The target is granulocyte colony-stimulating factor 3a from a fish of the herring and anchovy group, Clupeoidei.

Target sequence: MSDSELTGVVEEARSLVTKVLDAIPVVHGSCVTTQGLTLDPSGYSMNLEYMVTLLDIPSAPKLKALAADFTLEMCLYRMAEGLQMYSGLLNVVAGHLTSSQKISDLGADIKDLLSKVQRIQKLSHVSSQSAETDMSSLSSRLTGDYEVQLATHVILGHLRSFAQDVFRSLRNLAQTIS

The starting design is a 77-residue minibinder: MEVSLSKKLYLELIDFLKEEIKLFKKEAGEVAAKWWREQFEVLEKFAEEVKKSDEDENFTFKANFLETPIEEFLERR

Backbone model:
């Protein structure tokens, strides 16, 4: 029962990650209109990196699936931590965007994914303790339209990379269960 | 993350990443895999310069967007 249920929840989580990854370019296109802010890696610049540093947007946790001391509990905790962080960050920028429906829908998908990860933690008998996340300090740095556009761009790019790591980590978990 | 590899290891990394991206595309679809494929294409394009170099050169690149599969490759080497 629990092994079959765990496998099912893991596959549901992987499907939600795919939904998130599919949505990110669409959400980006609806919210980020500033010329030169593309999800394309060839557009990366040092001037952009300096501006990103000033916004002080946190980086996603590393899931550490390759570390010598890797543990399932640590990986799942970091997944949940990152999802909570991105849920908070998306909520902050949604409050500053003129058109925020798609970013709010993405935030809802992130919360659904977090619920699946927490279910996996429970079924795996590991801690599902929620860390409180308060991303409201970012709001004070979003002082103009450019800062909002840049923050949204950075958050979506970081979320995309994090979601890819989550997907691969859940694949490894699925293989370990079977 | 900044990585420095010999010619041999760089070209082996390219082959490894190509297979990882094929698997990711199969499991998650084309849209989800596009980000990795675009980042990989940058490294693959540079591989043509690497093939022309001497065996004693090392190649440094940033792996900010493919960190996890590159770390996995390095662990196995």

The site is mostly helical. It includes the target's basic Arg14, Arg160, Arg168 and Arg171, nonpolar Leu21 and Phe167, polar Gln164, and acidic Asp22 and Asp165, with Pro41 to one side. The binder meets it with three helices.

All structures and outcomes here are computed predictions, untested by experiment. Each round modifies the parent, meaning the best design so far, and is compared with it.

Q: Round 1 puts leucine in place of Trp36, in the binder's second helix. Should we worry about binding?

A: No, binding is predicted to improve. Tryptophan hydrogen-bonds to the target's Gln164 and packs against it and Arg168, while leucine keeps only the Gln164 packing. The binder's Trp35 loses touch with the target's Asp40, but Glu20 now rests against the target's Arg168, and Phe24 against its Leu21. The smaller side chain may let the first helix settle closer. Leu36 is carried forward.

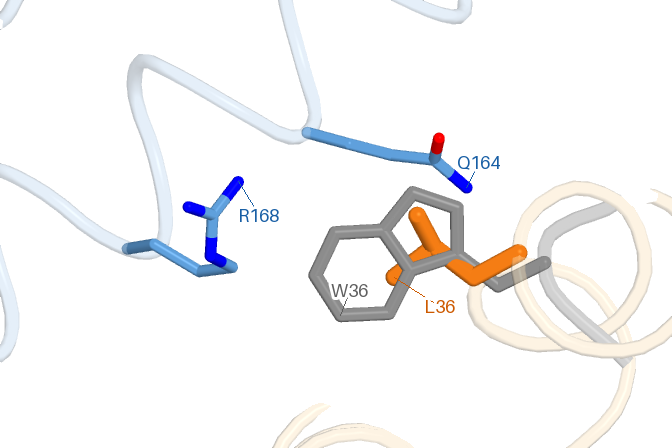
Leucine in place of Trp36 near Gln164 and Arg168, with the old side chain gray, the new one orange and the target's residues blue. Only one of the repeated predictions is pictured each time, with dashes for its possible hydrogen bonds; the text counts only contacts that most of the models share.

Q: In round 2, does arginine in place of Glu27, in the binder's first helix, enhance affinity over the parent?

A: No, predicted affinity is greatly diminished. Glutamate forms salt bridges with the target's Arg14 and Arg171 and lies against Phe167 and Arg171. The variant has no reliable placement on the target, plausibly because it brings a positive charge between positive partners.

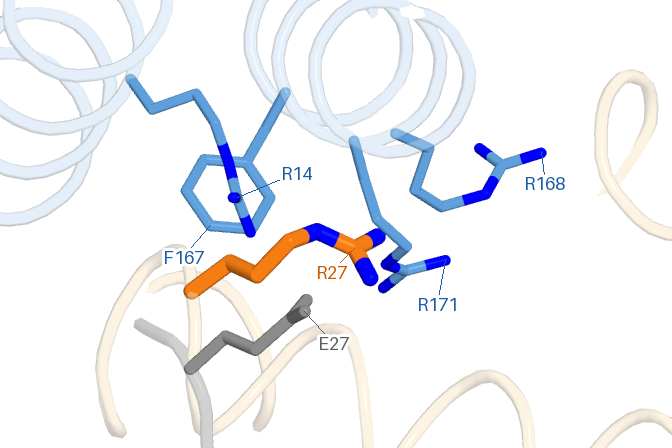
Arginine in place of Glu27, overlaid on the parent's pose, with the target's Arg14, Phe167, Arg168 and Arg171.

Q: How does round 3, with asparagine in place of the binder's Glu27, stack up against the parent?

A: Far behind it in predicted binding, again with no dependable pose. Asparagine would not repel the target's Arg14 and Arg171, but it is neutral and shorter than glutamate. Avoiding repulsion seems insufficient: the position probably needs the charge, the reach, or both.

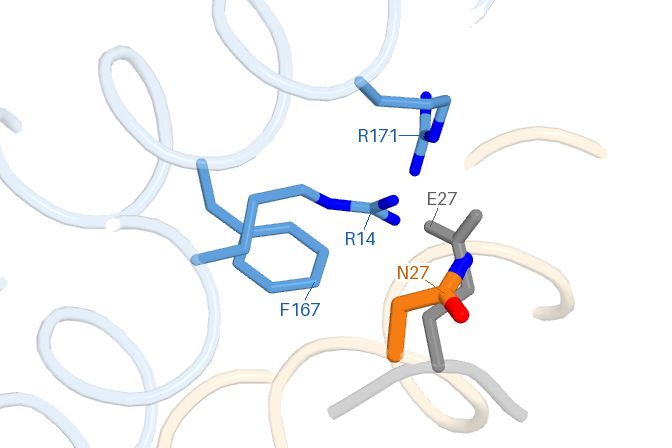
Asparagine in place of Glu27, overlaid on the parent's pose, with the target's Arg14, Phe167 and Arg171.

Q: Round 4 puts glutamine in place of Lys34 in the binder's second helix and isoleucine in place of Pro69 in its third. What follows for target engagement?

A: Probably stronger engagement. Lysine has no steady contact, while glutamine grazes the target's Arg160. Proline only brushes the target's Arg168, while isoleucine packs against it. The binder also gains contacts from Trp35 and the Phe65 backbone to the target's Ser161, and from Glu67 to its Lys62. Less positive charge near an arginine could help, as could better nonpolar packing, but the replacements cannot be credited separately. Both are carried forward.

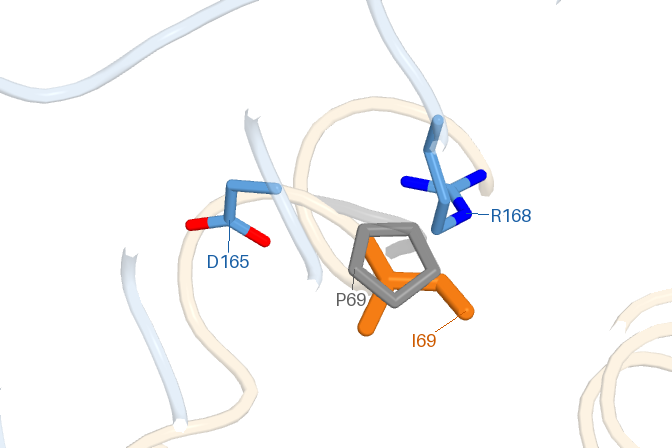
Isoleucine in place of Pro69, with the target's Asp165 and Arg168.

Q: In round 5, does isoleucine in place of Arg37, in the binder's second helix, do anything to binding?

A: Not really, it is predicted to be neutral. Neither side chain holds a steady contact with the target, which may be why so different a residue is tolerated. The binder's Trp35 slips off the target's Pro41 at no evident cost. The parent stays.

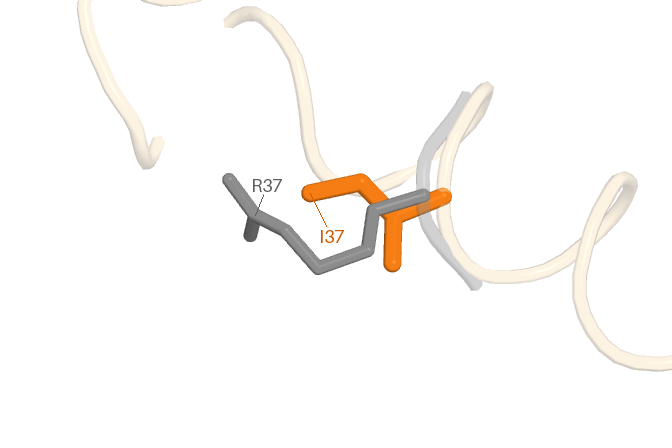
Isoleucine in place of Arg37, with no target residue close enough to be drawn.

Q: Is round 6's tyrosine in place of Glu20, in the binder's first helix, an upgrade?

A: No, it is a large predicted downgrade. Glutamate packs against the target's Arg168 and pairs its charge with Arg168 and Arg171, whereas the tyrosine variant cannot be placed with confidence. An aromatic ring can stack on arginine, but here that appears to be a poor substitute for a carboxylate.

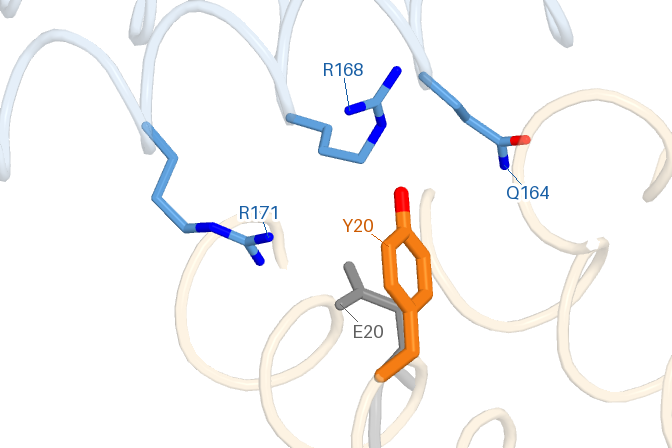
Tyrosine in place of Glu20, with the target's Gln164, Arg168 and Arg171.

Q: Round 7 puts isoleucine in place of Trp35, in the binder's second helix. Should we worry about binding?

A: Yes, binding is predicted to worsen. Tryptophan spreads across the target's Pro41, Tyr44, Arg160, Ser161 and Gln164, while isoleucine reaches only Arg160 and Gln164. The binder's Gln39 also leaves the target's Pro41, and Phe65 leaves its Tyr44 and Ser161. New contacts from the binder's Glu38 to Arg160 and Glu71 to Leu66 do not make up the difference. Isoleucine seems to give up coverage without offering hydrogen bonds to its polar neighbours.

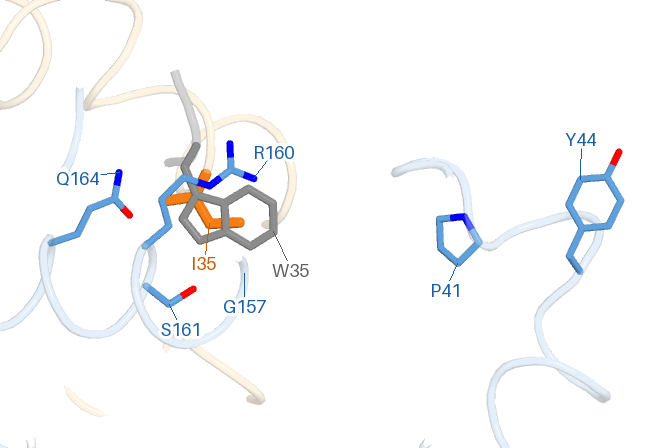
Isoleucine in place of Trp35, with the target's Pro41, Tyr44, Arg160, Ser161 and Gln164.

Q: In round 8, does lysine in place of Gln39, in the binder's second helix, enhance affinity?

A: No, predicted affinity falls sharply. Glutamine packs against the target's Pro41, which lysine hardly reaches. The binder's Trp35 and Glu38 lose Pro41 too, and Val31 loses the target's Asp22. Added positive charge near the target's Arg160 may be displacing the helix.

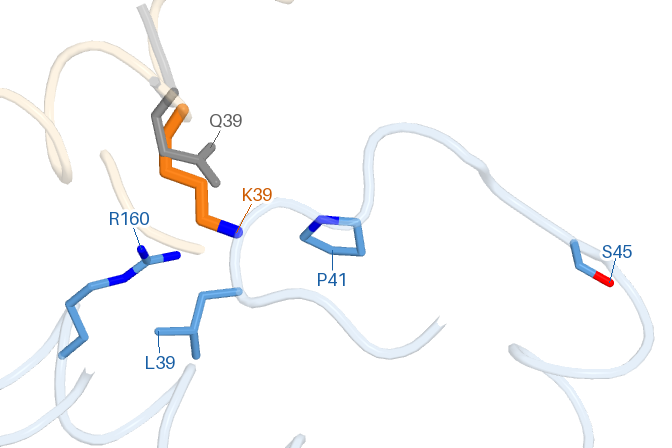
Lysine in place of Gln39, with the target's Leu39, Pro41, Ser45 and Arg160.

Q: How does round 9, with alanine in place of Leu23 in the binder's first helix, stack up against the parent?

A: Far behind it in predicted binding. Leucine lies against the target's Arg171, which alanine scarcely touches, and the binder's Glu20 stops packing on the target's Arg168. Leucine may support Arg171 where the binder's glutamates meet it, a job for which a methyl group is too small.

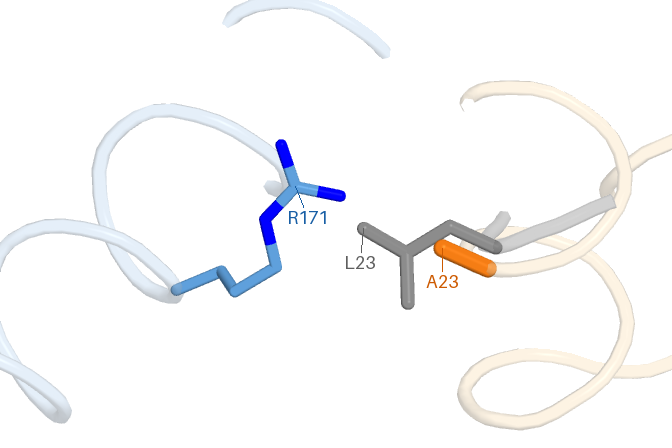
Alanine in place of Leu23, with the target's Arg171.

Q: Round 10 puts glutamine in place of Glu27 and, in the binder's third helix, asparagine in place of Glu67. What follows for engagement?

A: Probably much weaker engagement, with no trustworthy pose. In the parent, Glu27 forms salt bridges with the target's Arg14 and Arg171, and Glu67 with its Lys62. Glutamine keeps glutamate's length but not its charge, so the result fits a need for charge at 27, although the replacement at 67 may contribute.

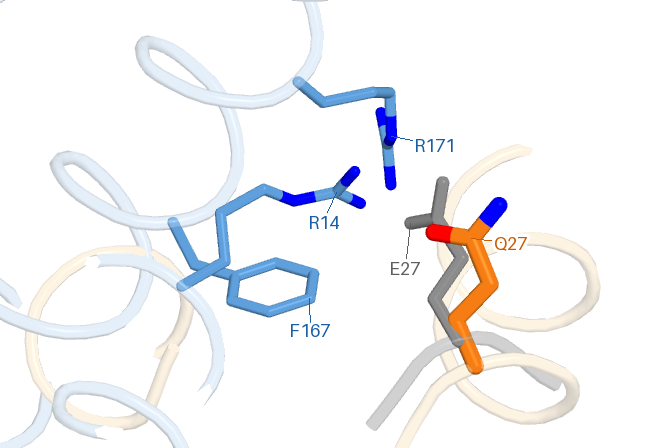
Glutamine in place of Glu27, overlaid on the parent's pose, with the target's Arg14, Phe167 and Arg171.

Q: In round 11, do isoleucine in place of Glu20 and aspartate in place of Glu72, in the binder's third helix, do anything to binding?

A: Yes, they are predicted to weaken it greatly, leaving the pose uncertain. Both glutamates pair with the target's Arg168, and Glu20 also with Arg171. Isoleucine removes a charge, while aspartate keeps one on a shorter arm. Given round 6, losing Glu20 might be enough, so little can be concluded about Asp72.

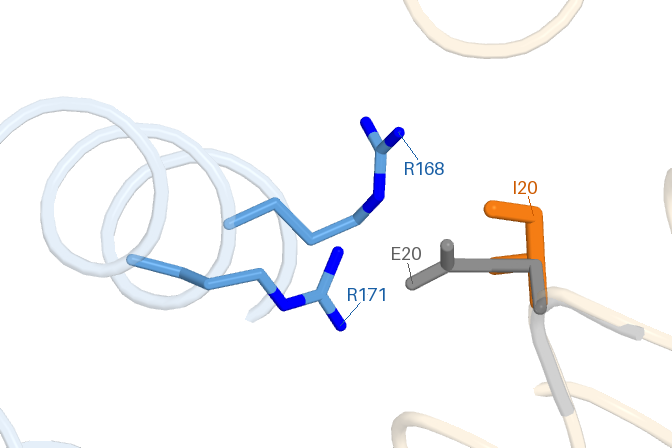
Isoleucine in place of Glu20, overlaid on the parent's pose, with the target's Arg168 and Arg171.

Q: Is round 12's tryptophan in place of Phe24, in the binder's first helix, an upgrade?

A: No, it is a large predicted downgrade. Either ring touches the target's Leu21, Gln164, Phe167 and Arg168, so those contacts do not explain the result. Elsewhere, the binder's Glu20 stops packing on the target's Arg168, and Trp35 and Glu38 leave its Pro41. The larger ring may prop the surfaces apart.

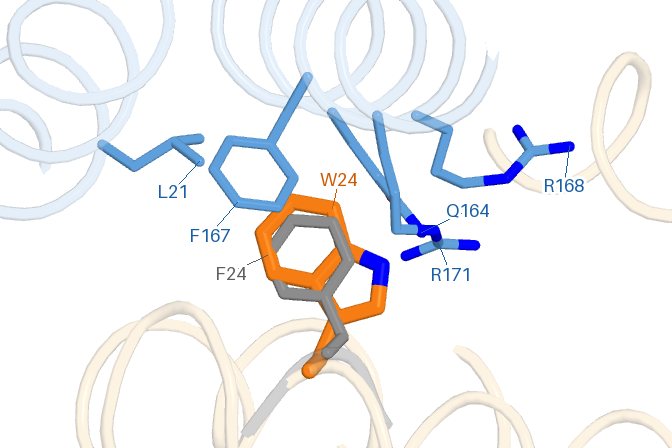
Tryptophan in place of Phe24, with the target's Leu21, Gln164, Phe167, Arg168 and Arg171.

Q: Round 13 puts glutamate in place of the binder's Phe24. Should we worry about binding?

A: Yes, binding is expected to worsen, though less than with tryptophan. The ring's packing gives way to a hydrogen bond with the target's Gln164. The binder's Glu20 loses its salt bridge to Arg168, and Trp35 and Gln39 leave Pro41, while Glu38 gains the target's Arg160 and Leu74 its Leu66. Despite the nearby arginines, this spot seems to favor a nonpolar group of the right size.

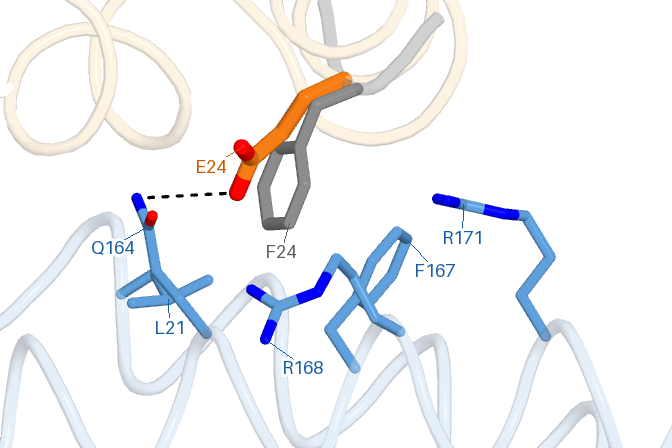
Glutamate in place of Phe24, with the target's Leu21, Gln164, Phe167, Arg168 and Arg171.

Q: In round 14, does asparagine in place of the binder's Trp35 enhance affinity?

A: Yes, predicted affinity is enhanced. Asparagine gives up tryptophan's packing on the target's Pro41 and Tyr44, but keeps Arg160 and hydrogen-bonds to Ser161 and Gln164. The binder's Gln39 and Phe65 lose the same contacts as with isoleucine in round 7. That comparison suggests the gain comes from matching polar partners, since shrinking the side chain is not enough. Asn35 is carried forward.

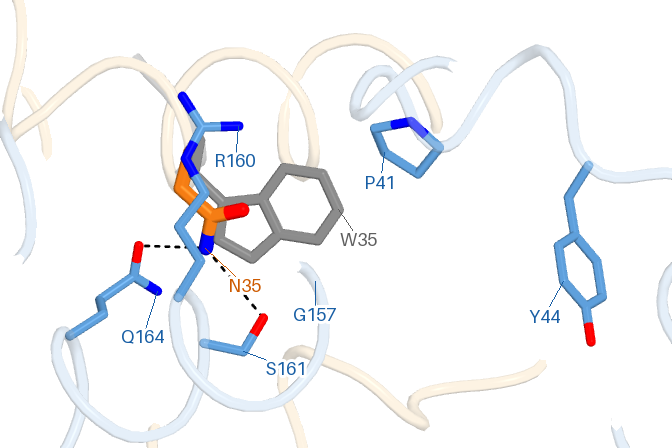
Asparagine in place of Trp35, with the target's Pro41, Tyr44, Arg160, Ser161 and Gln164.

Q: How does round 15, with lysine in place of Glu41 in the binder's second helix, stack up against the parent?

A: Roughly level in predicted binding. Neither residue makes steady contact with the target, and a new touch between the binder's Glu71 and the target's Lys64 brings no clear benefit. Charge reversal appears tolerable this far from the interface. The parent stays.

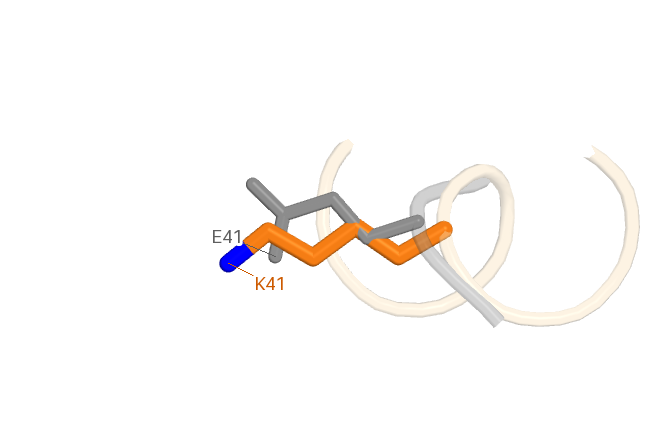
Lysine in place of Glu41, with no target residue close enough to be drawn.

Q: Round 16 puts lysine in place of the binder's Leu23. What follows for engagement?

A: Probably much weaker engagement. Like leucine, lysine packs against the target's Arg171, but the binder's Glu20 loses its packing on Arg168 and Val31 leaves Asp22. Lysine's charge is likely unwelcome beside arginine. Together with alanine's result, this suggests the position needs bulk without positive charge.

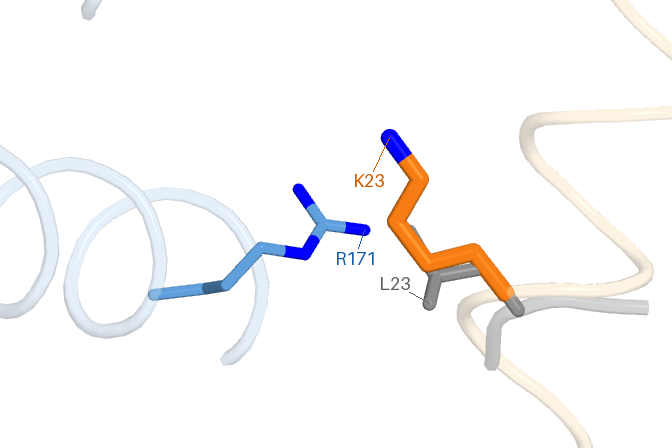
Lysine in place of Leu23, with the target's Arg171.

Q: In round 17, do lysine in place of Glu20 and aspartate in place of Val31, in the binder's second helix, do anything to binding?

A: Yes, predicted binding is far weaker, and no convincing pose emerges. In the parent, Glu20 pairs with the target's Arg168 and Arg171, and Val31 rests on its Asp22. Each replacement would bring like charges together, so either or both could be responsible.

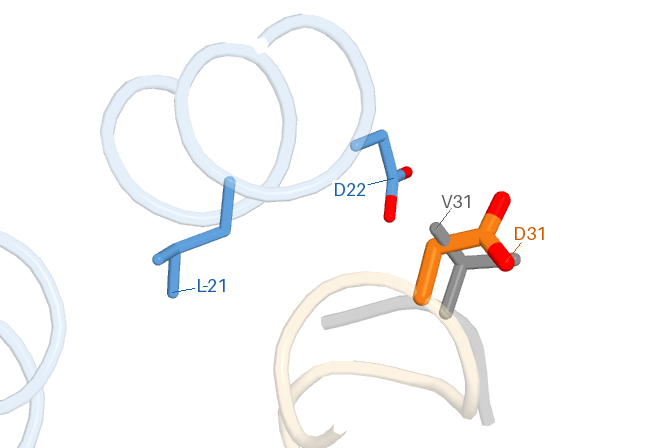
Aspartate in place of Val31, overlaid on the parent's pose, with the target's Leu21 and Asp22.

Q: Is round 18, with glutamine in place of the binder's Glu20 and phenylalanine in place of its Leu23, an upgrade?

A: No, it is a large predicted downgrade. Glutamine forfeits the salt bridges and only skims the target's Arg168, while phenylalanine makes just a glancing contact with Arg171, where leucine packs. The binder's Asn35 also loses its hydrogen bond to the target's Gln164. Lost charge and a poorly fitting ring are both plausible causes, and this round cannot separate them.

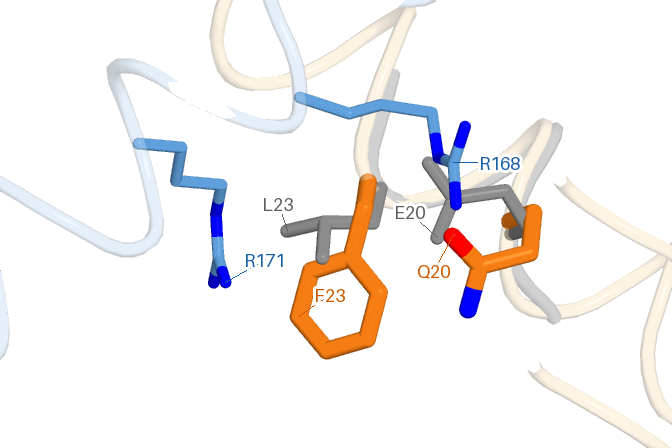
Glutamine in place of Glu20 and phenylalanine in place of Leu23, with the target's Arg168 and Arg171.

The best design overall comes from round 14 and carries Gln34, Asn35, Leu36 and Ile69. It is predicted to bind far better than the starting design, with a confidently modelled interface.

Final sequence: MEVSLSKKLYLELIDFLKEEIKLFKKEAGEVAAQNLREQFEVLEKFAEEVKKSDEDENFTFKANFLETIIEEFLERR

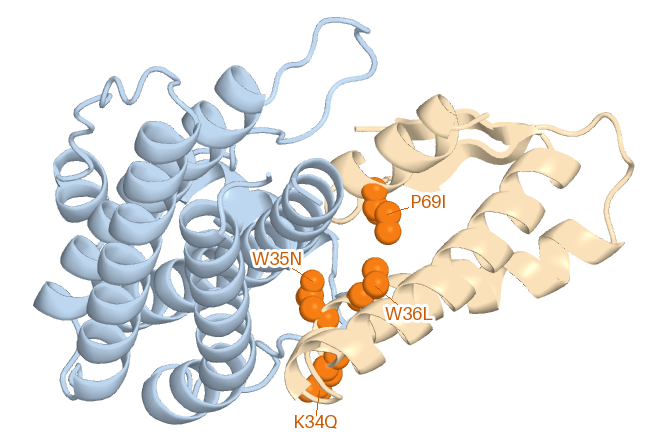
The final complex, with the target pale blue, the binder pale orange and the side chains that differ from the start as orange spheres.

For this target, the predictions favor a binder that meets the arginines with acid and nonpolar packing together. The binder's Glu20 and Glu27 pair with the target's Arg14, Arg168 and Arg171, and every variant lacking either fares much worse. Between them, Leu23 lies against Arg171 and Phe24 fits among the target's Leu21, Gln164, Phe167 and Arg168.

In the second helix, the predictions favor a small hydrogen-bonding side chain at 35, facing the target's Ser161 and Gln164, and leucine over tryptophan at 36. Gln34 and Ile69 are favored as a pair. The third helix adds salt bridges from Glu72 to the target's Arg168 and from Glu67 and Glu71 to its Lys62, though none is tested alone. The binder's positions 37 and 41 tolerate the replacements tried.

The predictions argue against positive charge at the binder's 23, 27 or 39, loss of the acid at 20 or 27, too little bulk at 23, a larger ring or an acid at 24, and isoleucine at 35.